Student: The target is a bacterial nucleotidyltransferase domain-containing protein.

Target sequence: MESENKNLLKLKELVTGFLKDEKVTILVFGSRARKENLPFSDVDIGIMPHNGFSDIKLALLREKIEDSSIPYKVDIVNLAEVSQGFRKEVLKDAVIWKD

Starting minibinder: MNFFERLRDEIRDSPRIRRNLEALARRLGKSLEEVEREFDEAFAYMAGNLPPGMSEERAARVARDYMGRRTERLAR

A model of the two together, with the target as the first chain:
């Protein structure tokens, strides 16, 4: 729906703006990346750090999203901390928000 | 005891966190006291890295999220 598209853009702007000075790749994966999602499905966001990165930053980001009007459940994953197999699966279909 | 010390103890002593710290201690061959000390050190580091002026309510949400995820990851 039109308001869902506006909310996804708001989420994208919030996430990319919050991490704008970090050397990270930001991507969407899962059902939304494959266009298989239901209208209010979770949003799966992957963060791939290029070098040193603190997970405190992701906890701050999750709290900022929770404090916002964004209606999705947002799942944020540090892809440097997952198995190699999971990372490869994520990257097959991911949509890049910031590189 | 200040806000962060009370929050730390509340999180550390919650049933979910206690279970994960006990599992971590068993897996690593450490005492529970040792893994609790490591938890407290990680909490202090996180608290020292919060933005200035963050409300206690928001700081608590960040602390629960960060410490919960960290402890679950380590206990795996």
């Amino acid at each position: 729906m039109e308001s869902e598209n506006k909310n996804l853009l708001k989420l994208k702007e919030l996430v990319t703006g919050f991490l704008k000075d970090e050397k990270v790749t930001i991507l969407v994966f899962g059902s939304r990346a494959r266009k298989e999602n239901l209208p209010f499905s979770d949003v799966d966001i992957g963060i791939m750090p290029h070098n040193g990165f603190s997970d405190i930053k992701l906890a701050l980001l999750r709290e900022k999203i929770e404090d916002s009007s964004i209606p999705y459940k947002v799942d944020i994953v540090n892809l440097a901390e997952v198995s190699q197999g999971f990372r490869k699966e994520v990257l097959k279909d991911a949509v890049i928000w910031k590189d | 005891m200040n806000f962060f010390e009370r929050l730390r103890d509340e999180i550390r002593d919650s049933p979910r966190i206690r279970r994960n710290l006990e599992a971590l201690a068993r897996r690593l061959g450490k005492s529970l006291e040792e893994v609790e000390r490591e938890f407290d050190e990680a909490f202090a580091y996180m608290a020292g890295n919060l933005p200035p002026g963050m409300s206690e309510e928001r700081a608590a949400r960040v602390a629960r999220d960060y410490m919960g995820r960290r402890t679950e990851r380590l206990a795996r």

Tutor: Every structure and binding effect here is a computational prediction, not a measurement.

Student: Is the binder's D65Y variant worth pursuing for binding?

Tutor: No, it is predicted to bind far worse. D65, in the binder's fourth helix, rests against target A59 and forms a salt bridge with target R62. Tyrosine lies against target L58, A59 and R62, but has no charge to keep the bridge. Elsewhere, binder R69 gains a bridge to target E81, while binder R61 loses its bridge to target D67, and binder M54 and V62 lose contact with target L60 and A59, respectively. The added packing seems a poor trade for the charge pair. The starting design remains the incumbent.

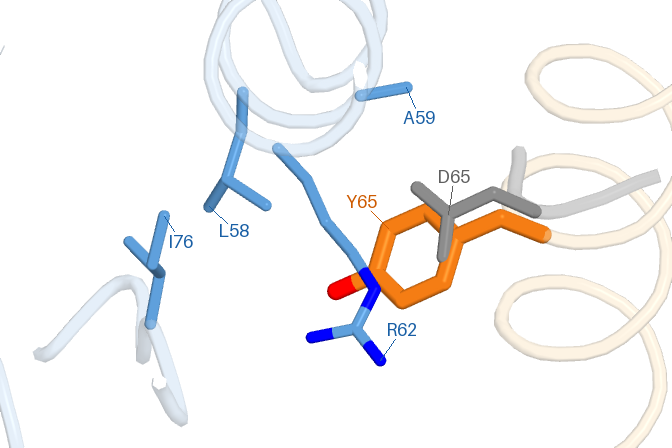
Binder edit D65Y beside target L58, A59, R62 and I76, with the old side chain in gray, the new one in orange and target residues in blue. These views use one predicted model apiece and draw its polar contacts as dashes; only those that persist from model to model count as bonds in the text.

Student: Does G48A weaken or strengthen binding to the target?

Tutor: Neither; predicted binding is about steady. Position 48 lies in the binder's third helix, and neither glycine nor alanine makes lasting contact with the target. Alanine generally suits a helix better, but that brings no evident benefit here, and the edit is not kept.

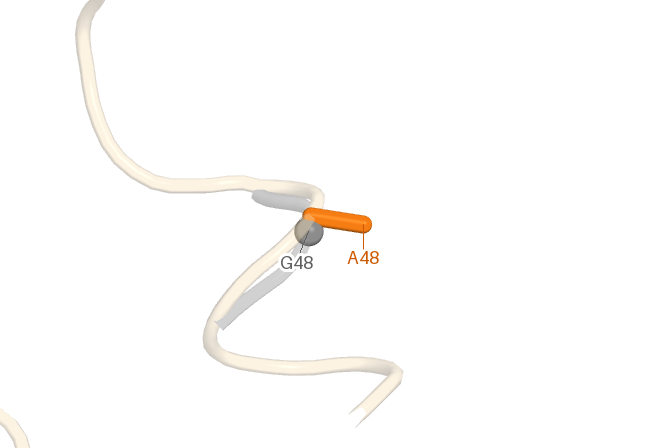
Binder edit G48A, with no target residue near enough to be drawn.

Student: Does the V62H variant hold on to the target more tightly?

Tutor: Seemingly not; its predicted grip loosens greatly. Binder V62, in the fourth helix, nestles against target A59, L60 and E63. The histidine variant cannot be placed reliably, so its contacts are unknown. A larger, polar ring plausibly fits badly where a compact hydrocarbon side chain meets the target's helix.

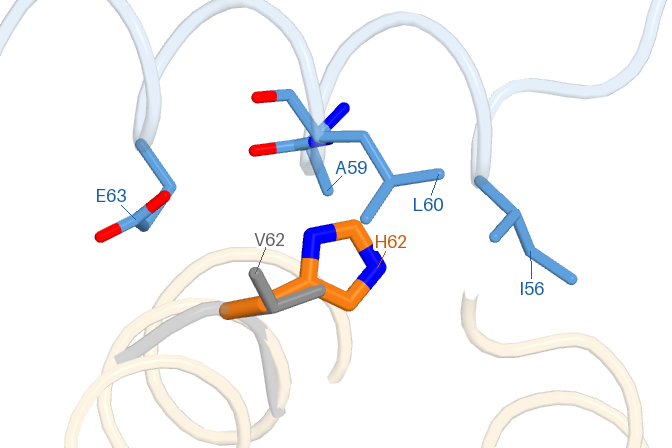
Binder edit V62H laid onto the incumbent's pose, with target I56, A59, L60 and E63.

Student: Does R69H favour binding or disfavour it?

Tutor: It disfavours it, according to the prediction. Binder R69, further along the fourth helix, lies against target R62, putting positive charges close together. Histidine keeps that contact and adds a hydrogen bond. Binder R61 also gains a salt bridge to target E66, and binder D65 now packs against target R62. However, binder Y45, M54 and V62 lose their respective contacts with target I56, L60 and A59. Those nonpolar losses may outweigh the gains, and the incumbent stays.

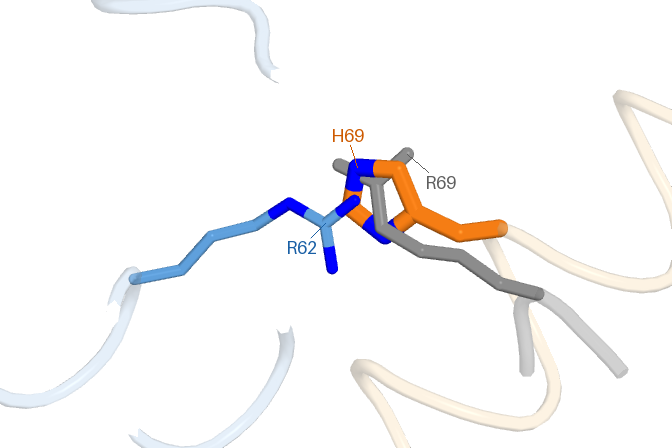
Binder edit R69H beside target R62.

Student: In which direction does Y66K push binding?

Tutor: Steeply downward, in the prediction. Binder Y66, also in the fourth helix, rests on target D55 and I56. Lysine might in principle pair with the aspartate, but the variant has no dependable binding pose. A thin, flexible, charged chain is probably a poor substitute for tyrosine's broad surface against the isoleucine.

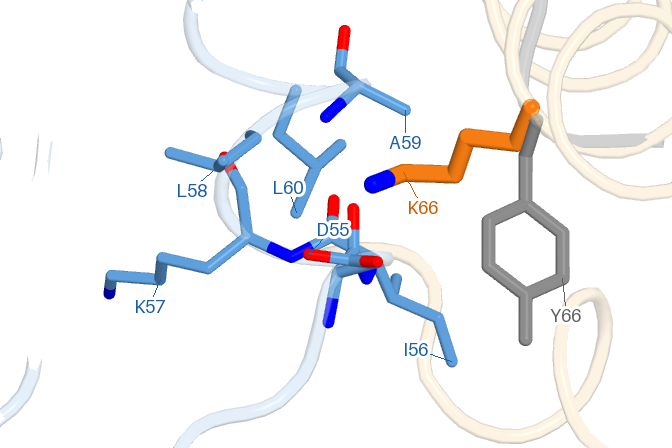
Binder edit Y66K laid onto the incumbent's pose, with target D55, I56, K57, L58, A59 and L60.

Student: Describe how the R58S variant binds the target compared with the incumbent.

Tutor: It is expected to bind about as well as the incumbent does. Binder R58, early in the fourth helix, lies against target E63 and forms a salt bridge with it. Serine still touches that glutamate and offers a hydrogen bond instead, which may be compensation enough. Binder M54 loses contact with target L60, with little apparent cost. As nothing is gained, R58 stays.

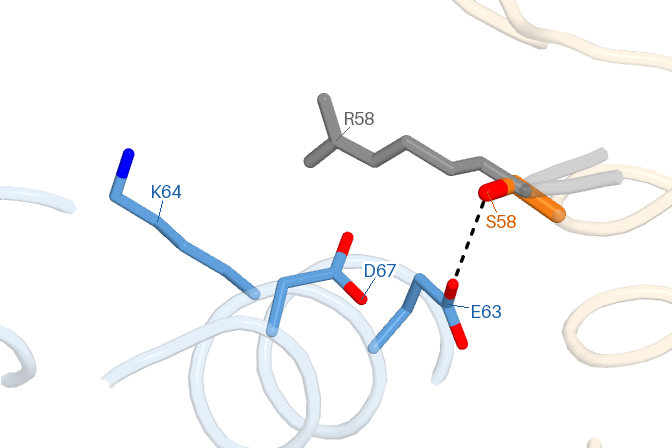
Binder edit R58S near target E63, K64 and D67.

Student: Is the L50A variant worth pursuing for binding?

Tutor: No, its computed binding is far worse. Binder L50 sits in the loop between the third and fourth helices and only grazes target L60, yet with alanine there the complex has no reliable arrangement. So slight a contact does not explain the drop. Perhaps leucine supports the loop or the binder's own core, holding other residues in position.

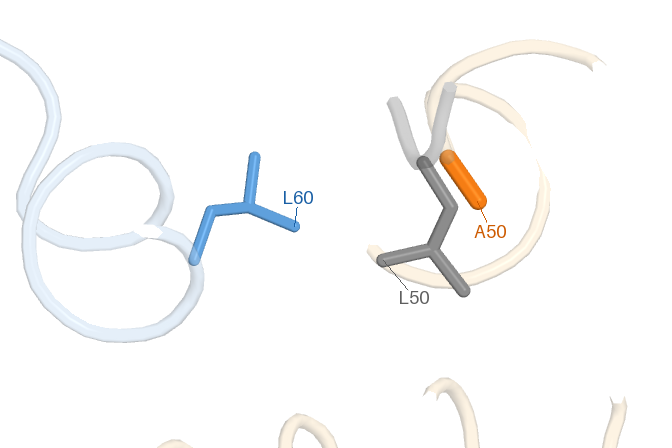
Binder edit L50A laid onto the incumbent's pose, with target L60.

Student: Does V62I weaken or strengthen binding to the target?

Tutor: It greatly weakens predicted binding. Isoleucine keeps valine's branched, nonpolar character and adds just one carbon, yet no trustworthy pose emerges. Taken with histidine, this suggests that the space against target A59, L60 and E63 is limited by size, so being hydrophobic is not sufficient. The binder keeps V62.

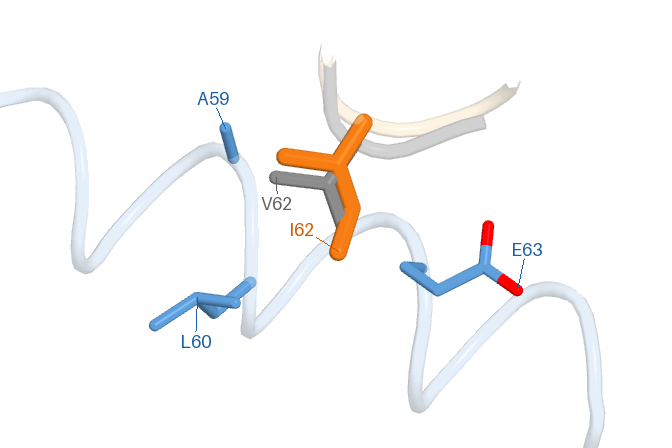
Binder edit V62I with target A59, L60 and E63.

Student: Does the Y66R variant hold on to the target more tightly?

Tutor: Seemingly not; its modelled grip is far looser. Arginine has a flat tip and a charge that could complement target D55, but, as with lysine, the variant's placement is uncertain. Positive charge apparently cannot replace what tyrosine provides against target D55 and I56.

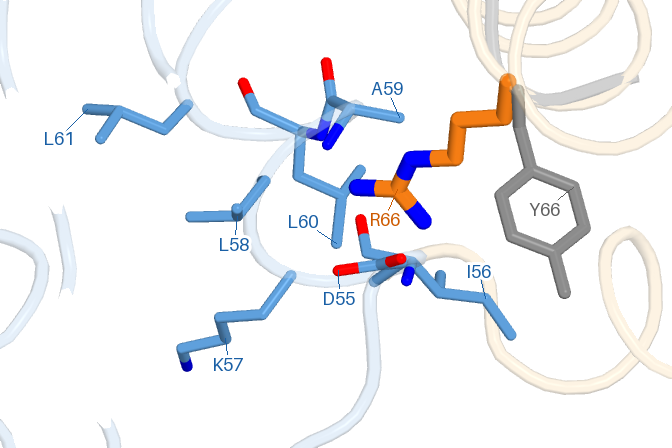
Binder edit Y66R laid onto the incumbent's pose, with target D55, I56, K57, L58, A59, L60 and L61.

Student: Does P51I favour binding or disfavour it?

Tutor: Neither, it seems; the prediction hardly changes. Binder P51, in the loop, leans on target L60, and isoleucine does the same, although binder M54 loses its own contact with that leucine. Either nonpolar side chain appears adequate, so proline's rigidity may not be essential. The incumbent is unchanged.

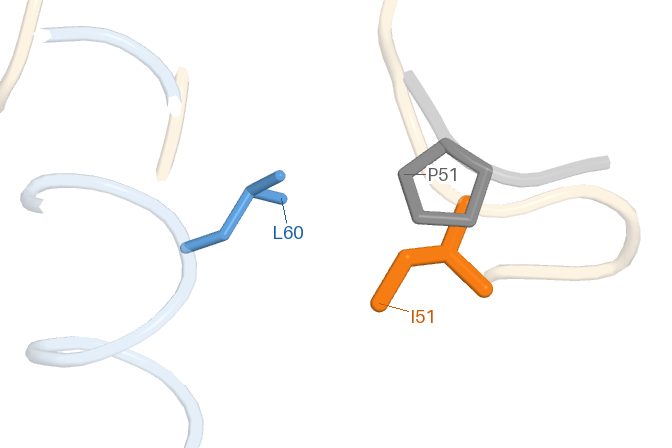
Binder edit P51I beside target L60.

Student: In which direction does R61S push binding?

Tutor: Far downward, as modelled. Binder R61, in the fourth helix, lies against target E63 and forms salt bridges with both E63 and D67. Serine is short and uncharged, and merely brushes E63. The contact between binder M54 and target L60 also goes, but it disappears harmlessly in R58S and P51I, so the lost bridges are the likelier cause. Arginine seems to matter much more here than at binder position 58.

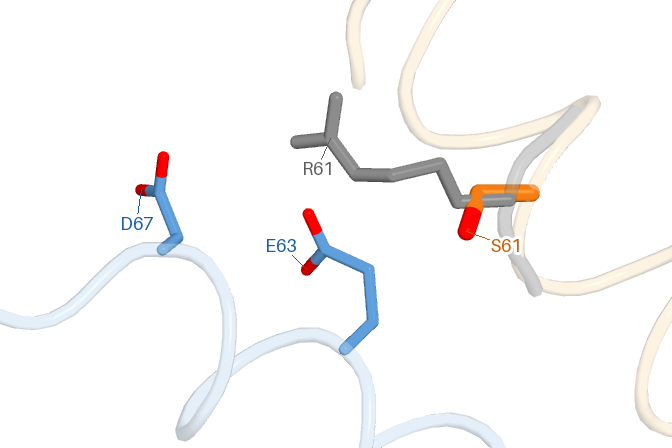
Binder edit R61S with target E63 and D67.

Student: Describe how the Y66F variant binds the target compared with the incumbent.

Tutor: It is predicted to bind much more weakly. Phenylalanine still rests on target D55 and I56 and also touches A59, while binder M54 again parts from target L60. These contacts do not account for so large a fall. The edit removes only a hydroxyl, so that group appears to matter, although no hydrogen bond from it to the target is evident. Y66 stays.

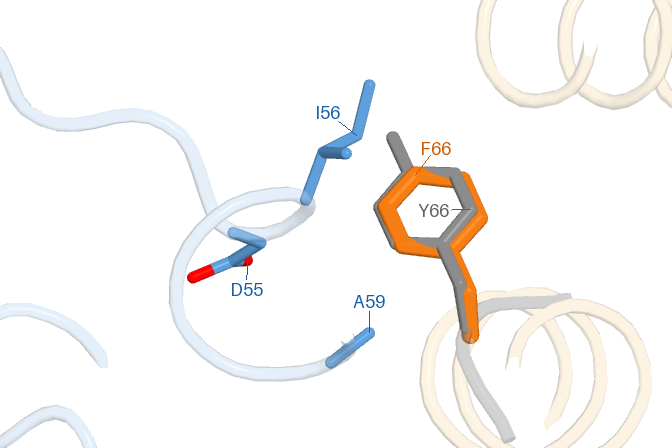
Binder edit Y66F with target D55, I56 and A59.

Student: Is the R69V variant worth pursuing for binding?

Tutor: No, it is expected to bind worse. Valine removes the positive charge beside target R62, but makes no consistent contact with the target, and binder M54 loses touch with target L60. Valine is probably too short to reach a partner, and its branching is not ideal in a helix. As with histidine, easing the repulsion is not enough.

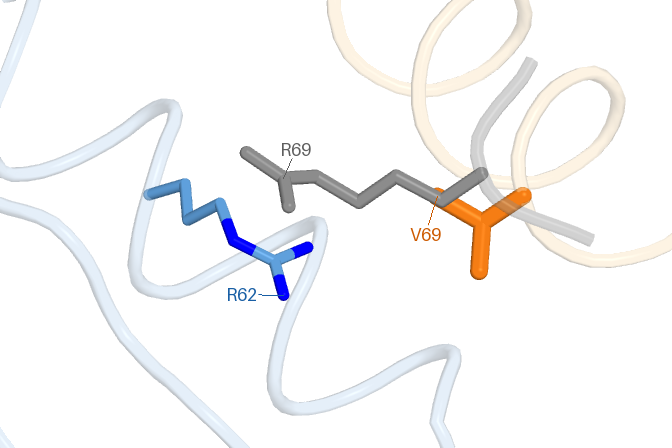
Binder edit R69V near target R62.

Student: Does R69M weaken or strengthen binding to the target?

Tutor: It strengthens predicted binding. Where arginine sits close to the like charge of target R62, methionine instead settles against target D55 and L58. Its uncharged, flexible chain seems to avoid the repulsion while reaching a surface that neither histidine nor valine engages, including a well-matched nonpolar leucine. R69M is carried forward, and this candidate becomes the incumbent.

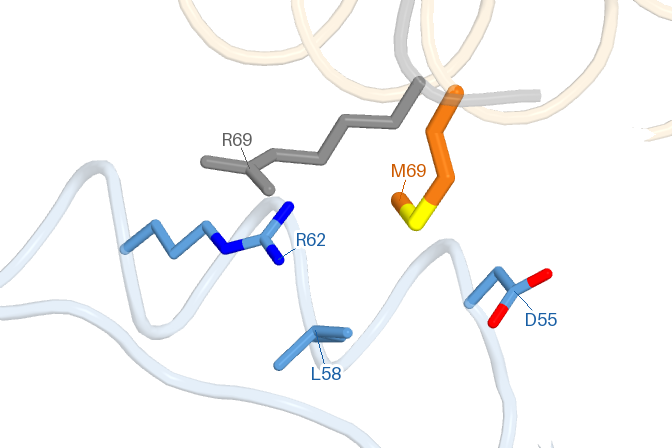
Binder edit R69M with target D55, L58 and R62.

Student: Does the R73K variant hold on to the target more tightly?

Tutor: Seemingly yes; the prediction improves on the incumbent. Binder R73 lies near the end of the fourth helix. With M69 in place, it forms a salt bridge with target D55 but only rests against target E81. Lysine forms bridges with both. The charge is the same, so the gain may come from its smaller tip fitting better between the acidic groups. The new incumbent carries R69M and R73K.

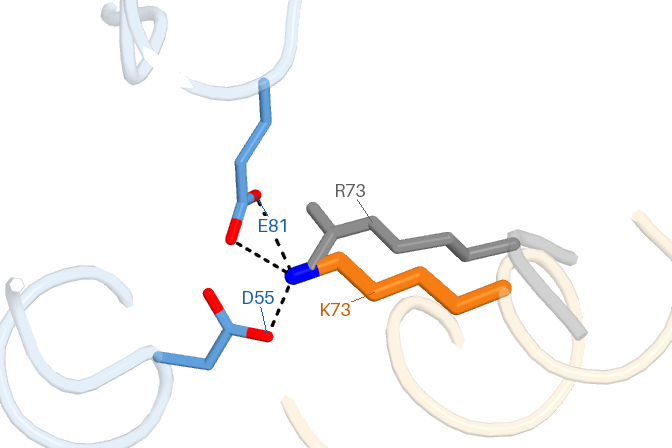
Binder edit R73K with target D55 and E81.

Student: Does R61P favour binding or disfavour it?

Tutor: It strongly disfavours it in the prediction, and no credible pose remains. Proline cannot make arginine's salt bridges to target E63 and D67, a loss that already looks costly with serine. It also lacks the backbone hydrogen that a helix needs, and may distort the one presenting most of the binder's contact residues. R61 stays.

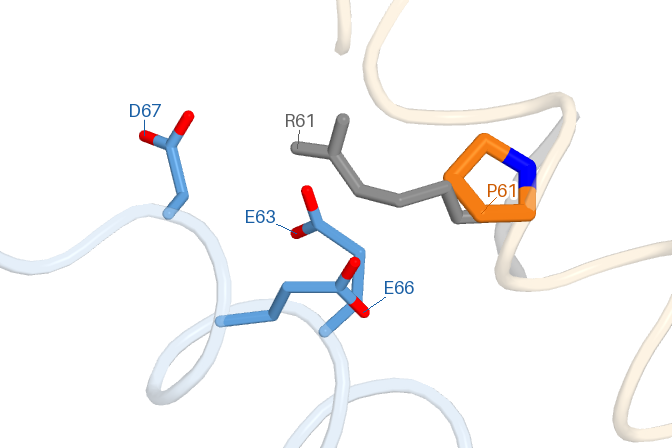
Binder edit R61P laid onto the incumbent's pose, with target E63, E66 and D67.

Student: In which direction does K73Y push binding?

Tutor: Sharply downward, by the prediction. Tyrosine gives up the charge that pairs binder K73 with target D55 and E81, and puts a bulky ring in its place. The variant's pose is unresolved, so crowding cannot be told apart from lost attraction, but both arginine and lysine do better, suggesting that this site prefers a positive charge. K73 is retained.

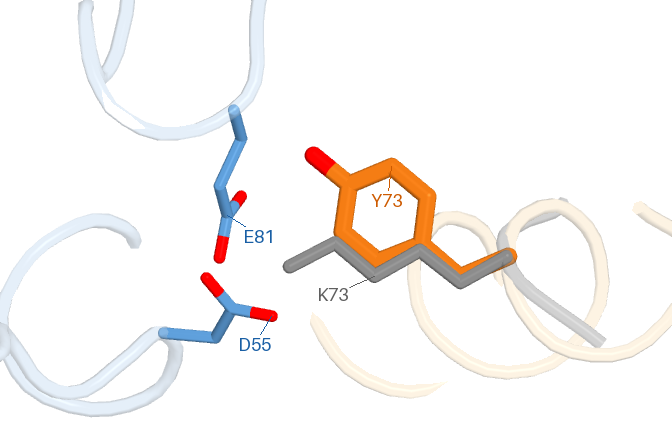
Binder edit K73Y laid onto the incumbent's pose, with target D55 and E81.

Student: Which design is best overall?

Tutor: The one carrying R69M and R73K. It is predicted to bind far better than the starting design, with a confidently modelled interface.

Its sequence is: MNFFERLRDEIRDSPRIRRNLEALARRLGKSLEEVEREFDEAFAYMAGNLPPGMSEERAARVARDYMGMRTEKLAR

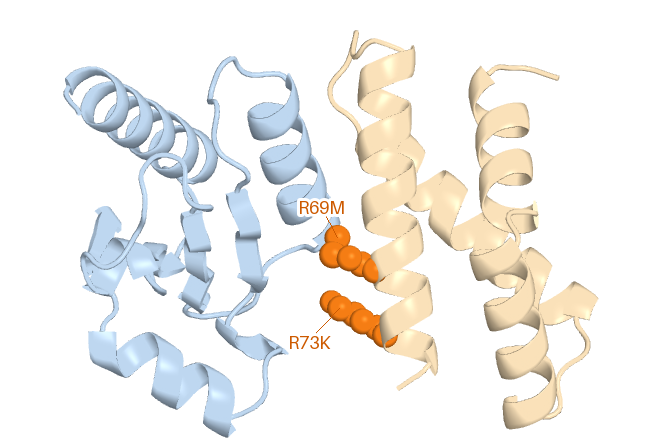
The whole final complex, with the target in pale blue, the binder in pale orange and the side chains that differ from the start as orange spheres.

Student: What does this target want from a binder?

Tutor: The predictions favour close packing on target I56, L58, A59 and L60, flanked by complementary charges. The binder's fourth helix supplies most of this, with compact V62 against target A59, L60 and E63, Y66 with its hydroxyl over target D55 and I56, and flexible, uncharged M69 reaching target D55 and L58. Around them, the favoured pairings are binder R61 with target E63 and D67, binder D65 with target R62, and binder K73 with target D55 and E81.

Binder Y45 and N49 also rest on target I56, though no candidate tests them. On the starting design, binder positions 48, 51 and 58 tolerate alanine, isoleucine and serine, respectively, without predicted gain, whereas L50 appears worth keeping despite its slight contact.

In the binder, the predictions argue against enlarging V62, replacing Y66 even with phenylalanine, or giving up the charges at 61, 65 and 73. They also disfavour proline within the fourth helix, and either a short or a positively charged side chain at position 69, next to target R62.